Biochemist: The target is the nucleotide exchange factor GrpE from Bacteroidota: MIAIINQVFEIQQKLQQRGDTIADRNFKRIYHEFETLGYNVIDPAGRDYKETDTDIEATLSGGLSTGMKITRVLKPIIYQADSGLQPLLVQKGIVIAEGEQK

The starting nanobody, numbered sequentially along its chain, is: QVQLVESGGGVVQPGRSLRLSCAASGFTFYILFMGWYRQAPGKQRELVARIFIRTGAKNYADSVKGRFTISRDNSKNTMYLQMNSLKPEDTAVYYCAAFVTFRNSPPYLYWGQGTQVTVSS

Folding the sequences together gives this model.
Amino acid sequence: MIAIINQVFEIQQKLQQRGDTIADRNFKRIYHEFETLGYNVIDPAGRDYKETDTDIEATLSGGLSTGMKITRVLKPIIYQADSGLQPLLVQKGIVIAEGEQK
Amino acid sequence: QVQLVESGGGVVQPGRSLRLSCAASGFTFYILFMGWYRQAPGKQRELVARIFIRTGAKNYADSVKGRFTISRDNSKNTMYLQMNSLKPEDTAVYYCAAFVTFRNSPPYLYWGQGTQVTVSS
Repeated sequence: MIAIINQVFEIQQKLQQRGDTIADRNFKRIYHEFETLGYNVIDPAGRDYKETDTDIEATLSGGLSTGMKITRVLKPIIYQADSGLQPLLVQKGIVIAEGEQK
Repeated sequence: QVQLVESGGGVVQPGRSLRLSCAASGFTFYILFMGWYRQAPGKQRELVARIFIRTGAKNYADSVKGRFTISRDNSKNTMYLQMNSLKPEDTAVYYCAAFVTFRNSPPYLYWGQGTQVTVSS
């Protein structure tokens, strides 16, 4: 399941980079099926980066660890929401964080 | 800091209906899903129903399928649980929960204080 989610996320990102919206409804339906199975897929792009974050693994570009933002997402954050009380983190986001650019 | 306030609990006879409401408030936040959980005396808290905000996907416990309906008001941060055909085994404290992320933090599951539902036997 995780490997399938990662491929869907990558395809969606490639289309978004081109500004192509032809498959937007298909992605919404696919993510709906993932959520029906209990998976919550999160894109952290644009979030401030903190070294203390437990849900990402970041490669830092441009030096500073403060004031940095997540600018590229290689793998999404994935939680499994089951019948239990706490959603389980089943994949940390794999990201690139960069200092703020003009 | 998300605040969740439940309402609509009470004492009802078997076969009757109740509607629970949960209002979410607080700082600017993004809700990933909201849900209703319940805990009967001497039992572990269990999922009753969940709704994912992004797509509207819903999950129900088998024991409530066909009787309970979860819904959300898109213009408000308010979630509802319509409980029809209530049974004595539905007696529990019902908790609203929300899985929430903020711009600068990992997601976290927040809980309301609970509202008592008693179905008289």

Structural biologist: All the structures and binding effects we discuss are predicted by computation, not measured in a laboratory.

Biochemist: In the first trial, does the S105G variant lose affinity for the target?

Structural biologist: No, it is predicted to gain affinity. In the binder's CDR3, S105 only grazes target R47 and K50, whereas glycine hydrogen bonds to R47 through its backbone. Glycine's flexibility may let the loop bend into position. This variant becomes the current lead.

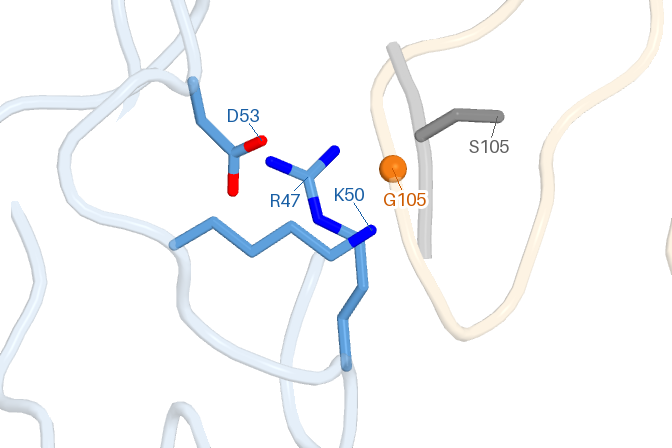
S105G near target R47, K50 and D53, with the old side chain gray, the new residue orange and target residues blue. These views use one predicted model apiece and draw its polar contacts as dashes; a bond that most other predictions lack is treated as absent in the text.

Biochemist: Would N59Y bind more weakly than the current lead, or more strongly?

Structural biologist: More weakly, by prediction. N59 in CDR2 hydrogen bonds to the backbone of target T36, while tyrosine finds no lasting contact. Its ring may be too bulky for a spot that suits a small amide. N59 stays.

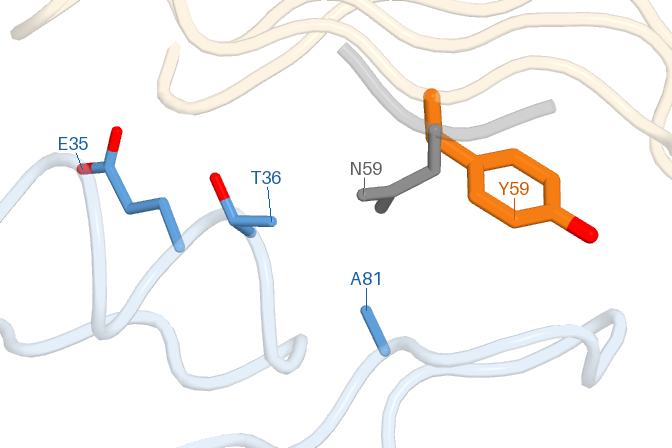
N59Y beside target E35, T36 and A81.

Biochemist: Are F52K and T101Y together expected to increase affinity?

Structural biologist: No, a large decrease is expected. F52 in CDR2 lies against target E35 and N40. Lysine still meets E35 and hydrogen bonds to its backbone, but loses N40. In CDR3, Y101 gains contacts that threonine lacks, touching target I42 and hydrogen bonding to R47. These additions may not repay the loss of a flat aromatic surface at 52, though either substitution could be responsible. Neither is kept.

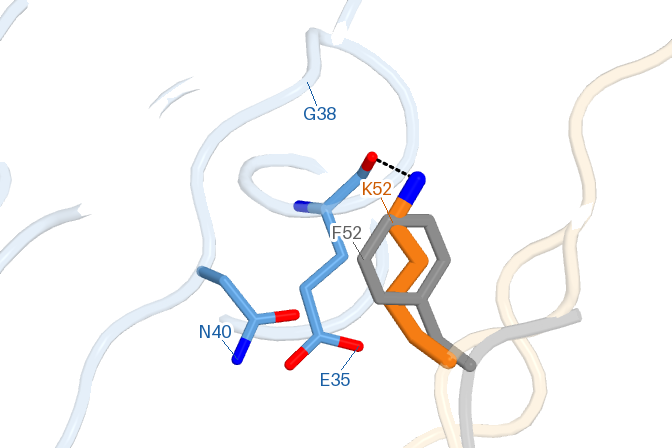
F52K with target E35, G38 and N40.

Biochemist: What do V100A and T101D do to the strength of the complex?

Structural biologist: Nothing notable in the prediction. Neither original CDR3 residue holds a steady contact with the target. A100 makes none either, D101 just brushes target I42, and binder R103 gains a hydrogen bond to the backbone of target A45. Both positions look peripheral, and the current lead stands.

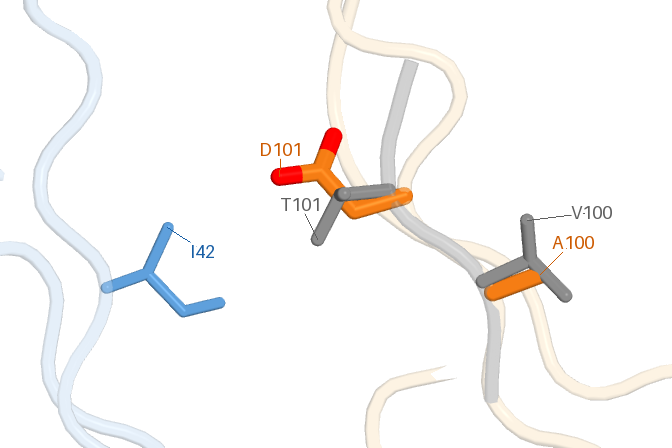
V100A and T101D near target I42.

Biochemist: Is R50N with R103Y bad news for binding?

Structural biologist: Yes, predicted binding falls sharply. R50 in CDR2 rests on target A81 and hydrogen bonds to the backbones of A81 and D82, while the shorter asparagine hardly reaches A81. In CDR3, Y103 loses R103's backbone bond to target D48 and only skims R47 and D48. Binder N59 also loses its bond to target T36. With both loops disturbed, the blame can't be divided, and the pair is dropped.

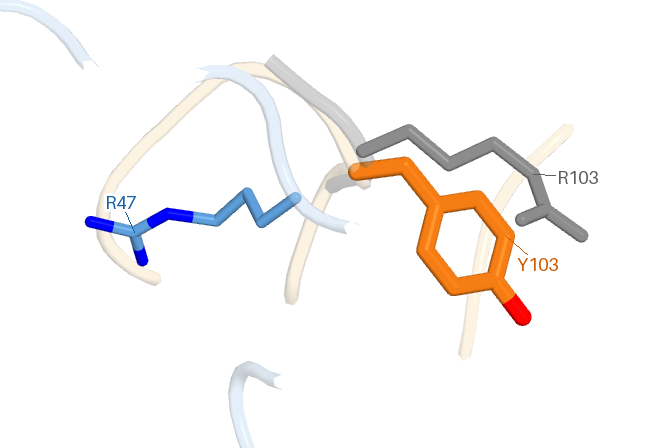
R103Y beside target R47.

Biochemist: What are L32Y and N104S likely to do to binding?

Structural biologist: They are predicted to enhance it. L32 in CDR1 contacts target I42, and the larger, more polar tyrosine covers N40 as well. In CDR3, N104 lies against target D48 and bonds through its backbone to K50, whereas serine only brushes these and R47. Wider coverage at 32 could explain the gain, but this trial doesn't isolate it. Both substitutions enter the current lead.

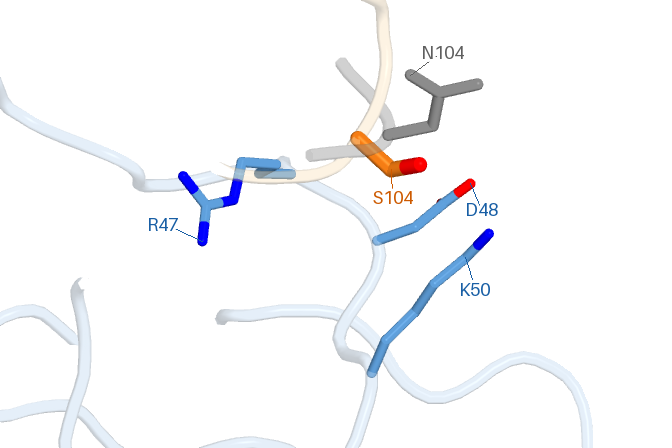
N104S with target R47, D48 and K50.

Biochemist: Does the variant with R50T and F52Y lose affinity?

Structural biologist: Yes, predicted affinity drops. Y52 keeps phenylalanine's contacts with target E35 and N40, but T50 gives up arginine's hold on target A81 and D82. Binder Y32, F33 and N59 also lose contacts with target N40, A81 and T36, respectively. That suggests R50 steadies the surrounding interface, although the new hydroxyl at 52 may contribute. Neither carries forward.

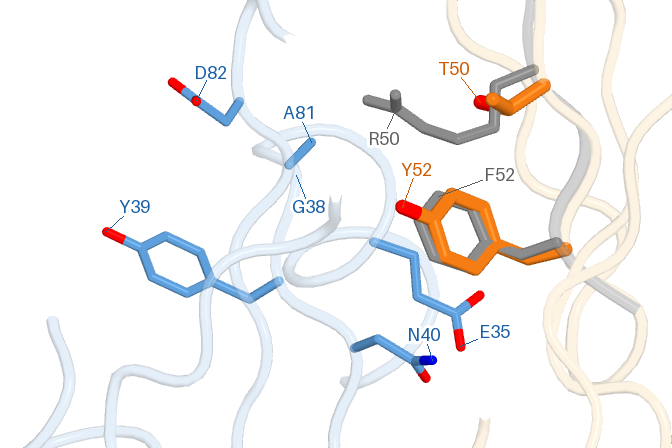
R50T and F52Y among target E35, G38, Y39, N40, A81 and D82.

Biochemist: Would I53A bind more weakly than the current lead, or more strongly?

Structural biologist: Probably neither, as the predictions are roughly equal. Although this CDR2 position lies between two contacting residues, neither isoleucine nor alanine engages the target steadily, so trimming it plausibly costs little. The current lead is unchanged.

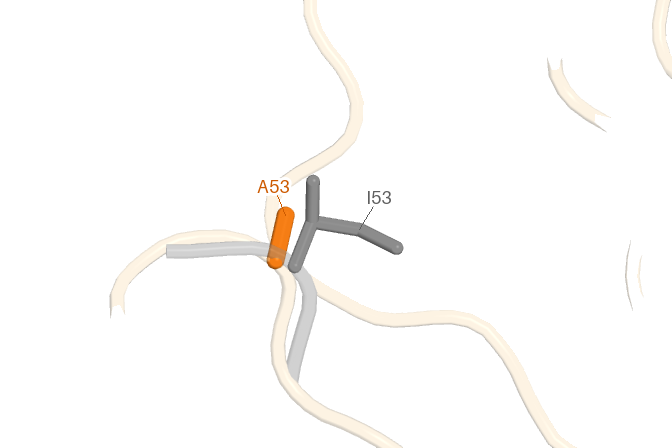
I53A, with no target residue close enough to be drawn.

Biochemist: Are N59G and L109V expected to increase affinity?

Structural biologist: No, essentially no change is expected. In CDR3, V109 keeps leucine's contact with target P87 and adds Q86. G59 loses the hydrogen bond to target T36, but binder R50 picks up bonds to the backbones of target E35 and T36 while no longer resting on A81. That rearrangement may compensate, so N59's bond seems replaceable. The pair isn't adopted.

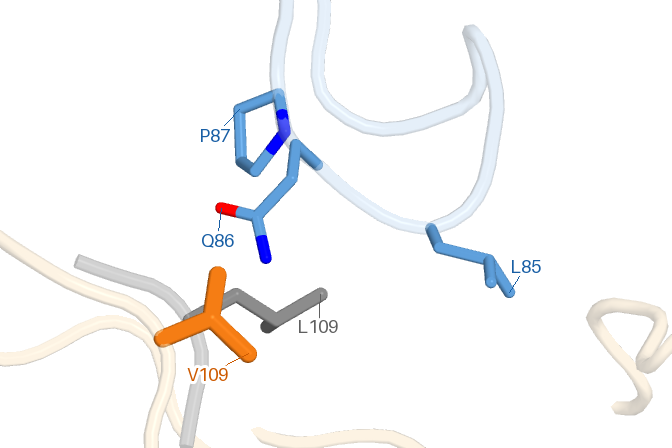
L109V beside target L85, Q86 and P87.

Biochemist: What do Y32M and T55K do to the strength of the complex?

Structural biologist: They greatly weaken the modelled complex. M32 retains tyrosine's contacts with target N40 and I42. T55 in CDR2 sits against Y31, H32 and E35 on a target helix and hydrogen bonds to E35. Lysine keeps those neighbors but trades that bond for one from its backbone to H32. Binder R54 and A57 also lose their packing against target Y31 and H32. I suspect the long side chain pries the loop away, despite a charge complementary to E35, but methionine may share the blame. Both are discarded.

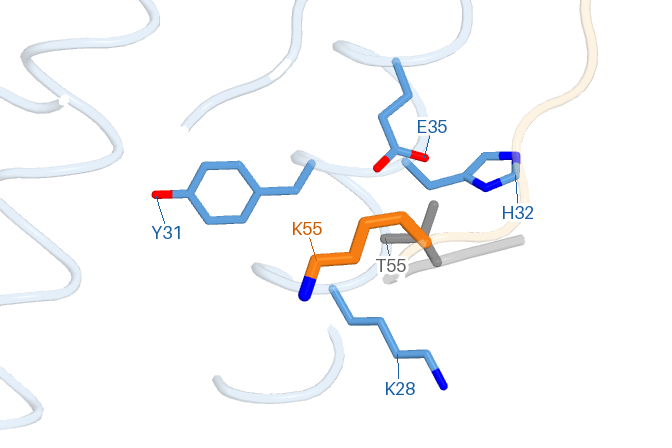
T55K against target K28, Y31, H32 and E35.

Biochemist: Is F52H with L109S bad news for binding?

Structural biologist: Yes, the prediction is far worse. In the current lead, F52 meets target E35 and N40, and L109 meets target P87. The variant has no reliable placement, so its contacts can't be read. Both substitutions make a hydrophobic side chain smaller and more polar, which may erode packing. The current lead stays.

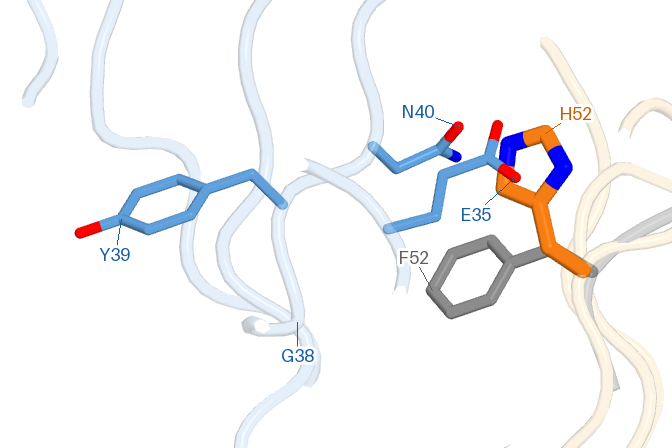
F52H, overlaid on the earlier design's pose, near target E35, G38, Y39 and N40.

Biochemist: What are Y32N and I53A likely to do to binding?

Structural biologist: Enhance it, according to the prediction. N32 touches target N40 and I42 just as tyrosine does, position 53 still has no stable contact, and binder L109 loses target P87. The contacts don't explain the gain. Since I53A alone changes little in the same background, Y32N is the likelier contributor, though they may cooperate. Both join the current lead.

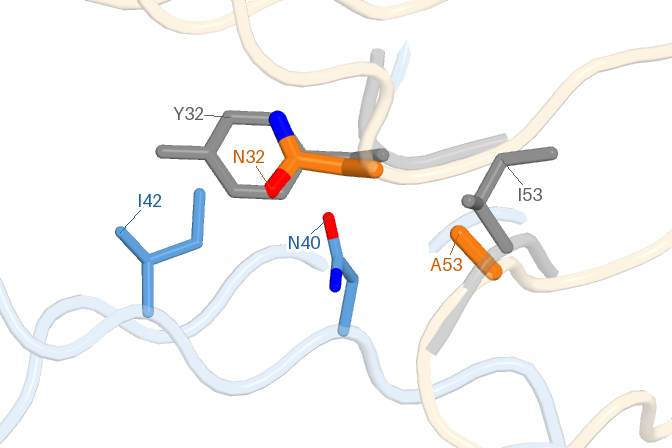
Y32N and I53A with target N40 and I42.

Biochemist: Does the variant with T55H and A57K lose affinity?

Structural biologist: Yes, a large loss is predicted. Binder T55 and A57 both fit against target H32 and E35, with T55 hydrogen bonding to E35. The variant can't be positioned with confidence. Two larger side chains may simply lack room between CDR2 and the helix, and neither is retained.

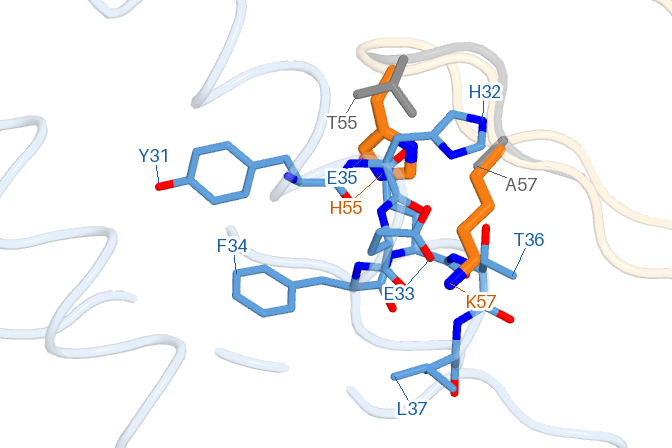
T55H and A57K, overlaid on the earlier design's pose, along target Y31 through L37.

Biochemist: Would T101N with R103E bind more weakly than the current lead, or more strongly?

Structural biologist: Probably neither; computed binding is about equal. Position 101 grazes target I42 either way. E103 preserves arginine's backbone-to-backbone hydrogen bond with target D48, which may be why reversing the charge is tolerated. Binder L109 regains target P87, while binder L47 loses target S83 and R50 loses its bond to target D82. The current lead stands.

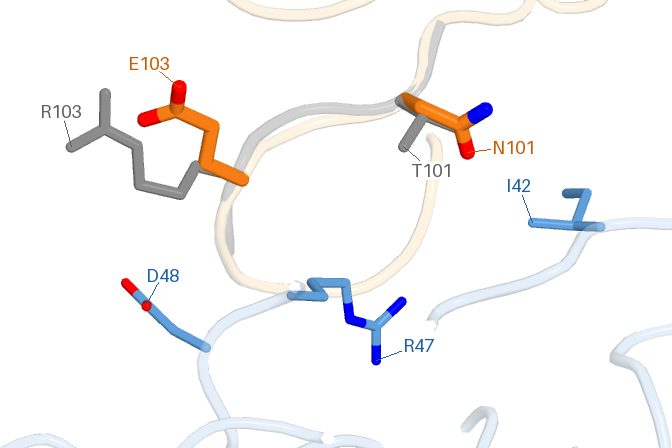
T101N and R103E near target I42, R47 and D48.

Biochemist: Are A57K and F99N expected to increase affinity?

Structural biologist: No, a steep decrease is expected. Binder A57 fits against target H32 and E35, and F99 in CDR3 lies against target Y79 and P87. No trustworthy pose emerges for the variant. Lysine could crowd the helix, and asparagine could forfeit the packing between rings. Both trials containing A57K fare badly, but neither isolates it. This pair is dropped.

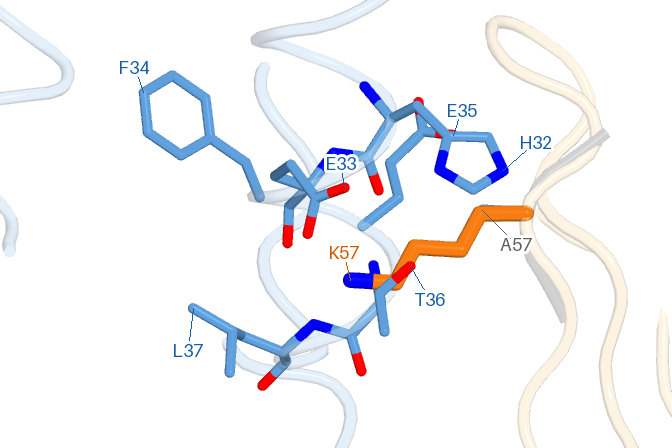
A57K, overlaid on the earlier design's pose, along target H32 through L37.

Biochemist: What does L109I do to the strength of the complex?

Structural biologist: Nothing notable is predicted. Leucine contacts target Q86, while isoleucine contacts neighboring P87. One similarly sized hydrophobic side chain seems to serve as well as the other, and L109 stays.

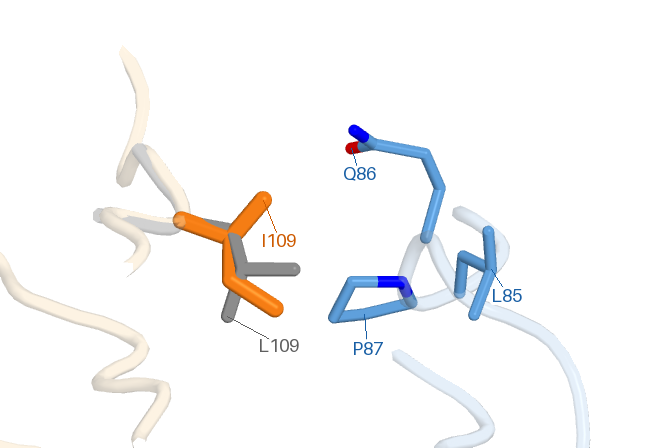
L109I with target L85, Q86 and P87.

Biochemist: Is R50G with G105Q bad news for binding?

Structural biologist: Yes, modelled binding is far weaker. G50 loses arginine's bonds to target A81 and D82, and Q105 merely brushes target R47, without glycine's backbone bond. Binder F33 comes away from target A81 and P87, and binder N32 from target I42. N32 gains a hydrogen bond to target N40, and binder P106 reaches target D53, but apparently neither makes up for the two lost attachments. Neither substitution is kept.

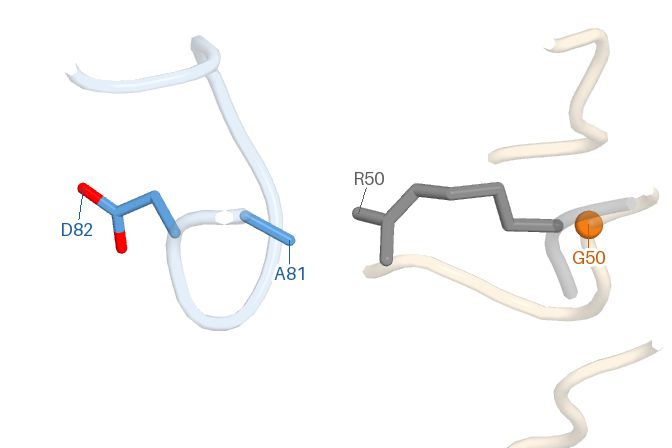
R50G beside target A81 and D82.

Biochemist: What's F99Y likely to do to binding?

Structural biologist: It is predicted to diminish it greatly. Both rings lie against target Y79 and P87, so the contacts alone offer no explanation. Tyrosine's extra hydroxyl may be crowded, or buried without a hydrogen bonding partner. F99 stays.

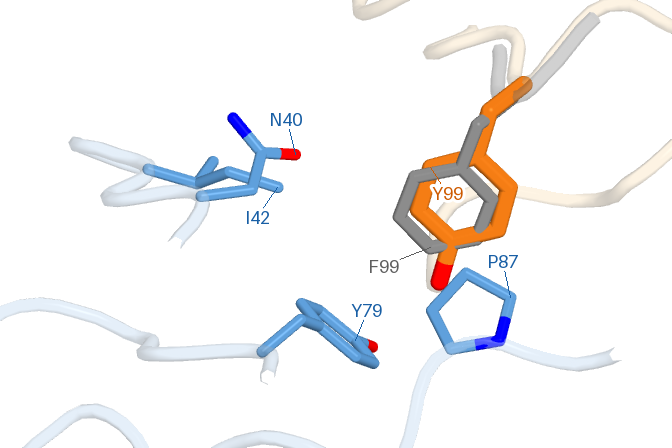
F99Y among target N40, I42, Y79 and P87.

Biochemist: Which design ranks best overall?

Structural biologist: The one carrying L32N, I53A, N104S and S105G relative to the start. Its predicted binding is far better than the starting design's, and its interface is modelled with confidence. Its sequence is: QVQLVESGGGVVQPGRSLRLSCAASGFTFYINFMGWYRQAPGKQRELVARIFARTGAKNYADSVKGRFTISRDNSKNTMYLQMNSLKPEDTAVYYCAAFVTFRSGPPYLYWGQGTQVTVSS

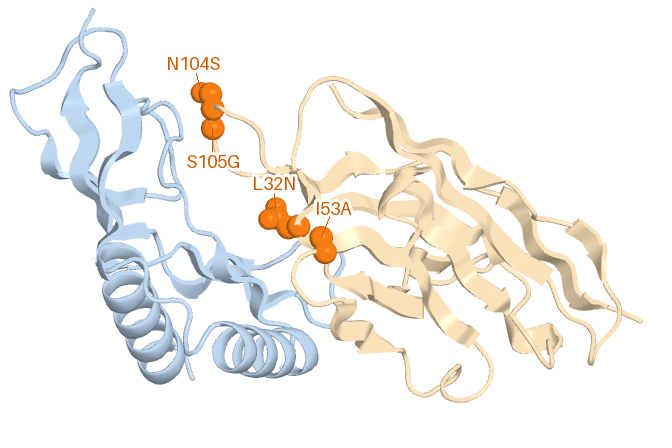
The whole final complex, with the target pale blue, the binder pale orange and side chains that differ from the start as orange spheres.

Biochemist: What does this target want from a binder?

Structural biologist: In CDR2, the predictions favor a long hydrogen bond donor, R50, reaching the target backbone at A81 and D82, and an aromatic F52 against target E35, G38 and N40. They also favor small T55 and A57 against the target helix. These preferences are inferred from paired substitutions.

Single substitutions give clearer support in CDR3, for phenylalanine at 99 against target Y79 and P87, and for glycine at 105, whose backbone bonds to target R47. In CDR1, asparagine appears preferred at 32, beside target N40 and I42. Binder F33 meets target A81 and P87, and framework Y37, R45 and W111 surround target L85, though no trial varies them.

Binder positions 53, 100, 101 and 103 accept some change, and 109 accepts other branched hydrophobic residues. The predictions argue against shortening R50, putting lysine or histidine at 52, enlarging 55 or 57, and placing tyrosine at 59 or, especially, 99.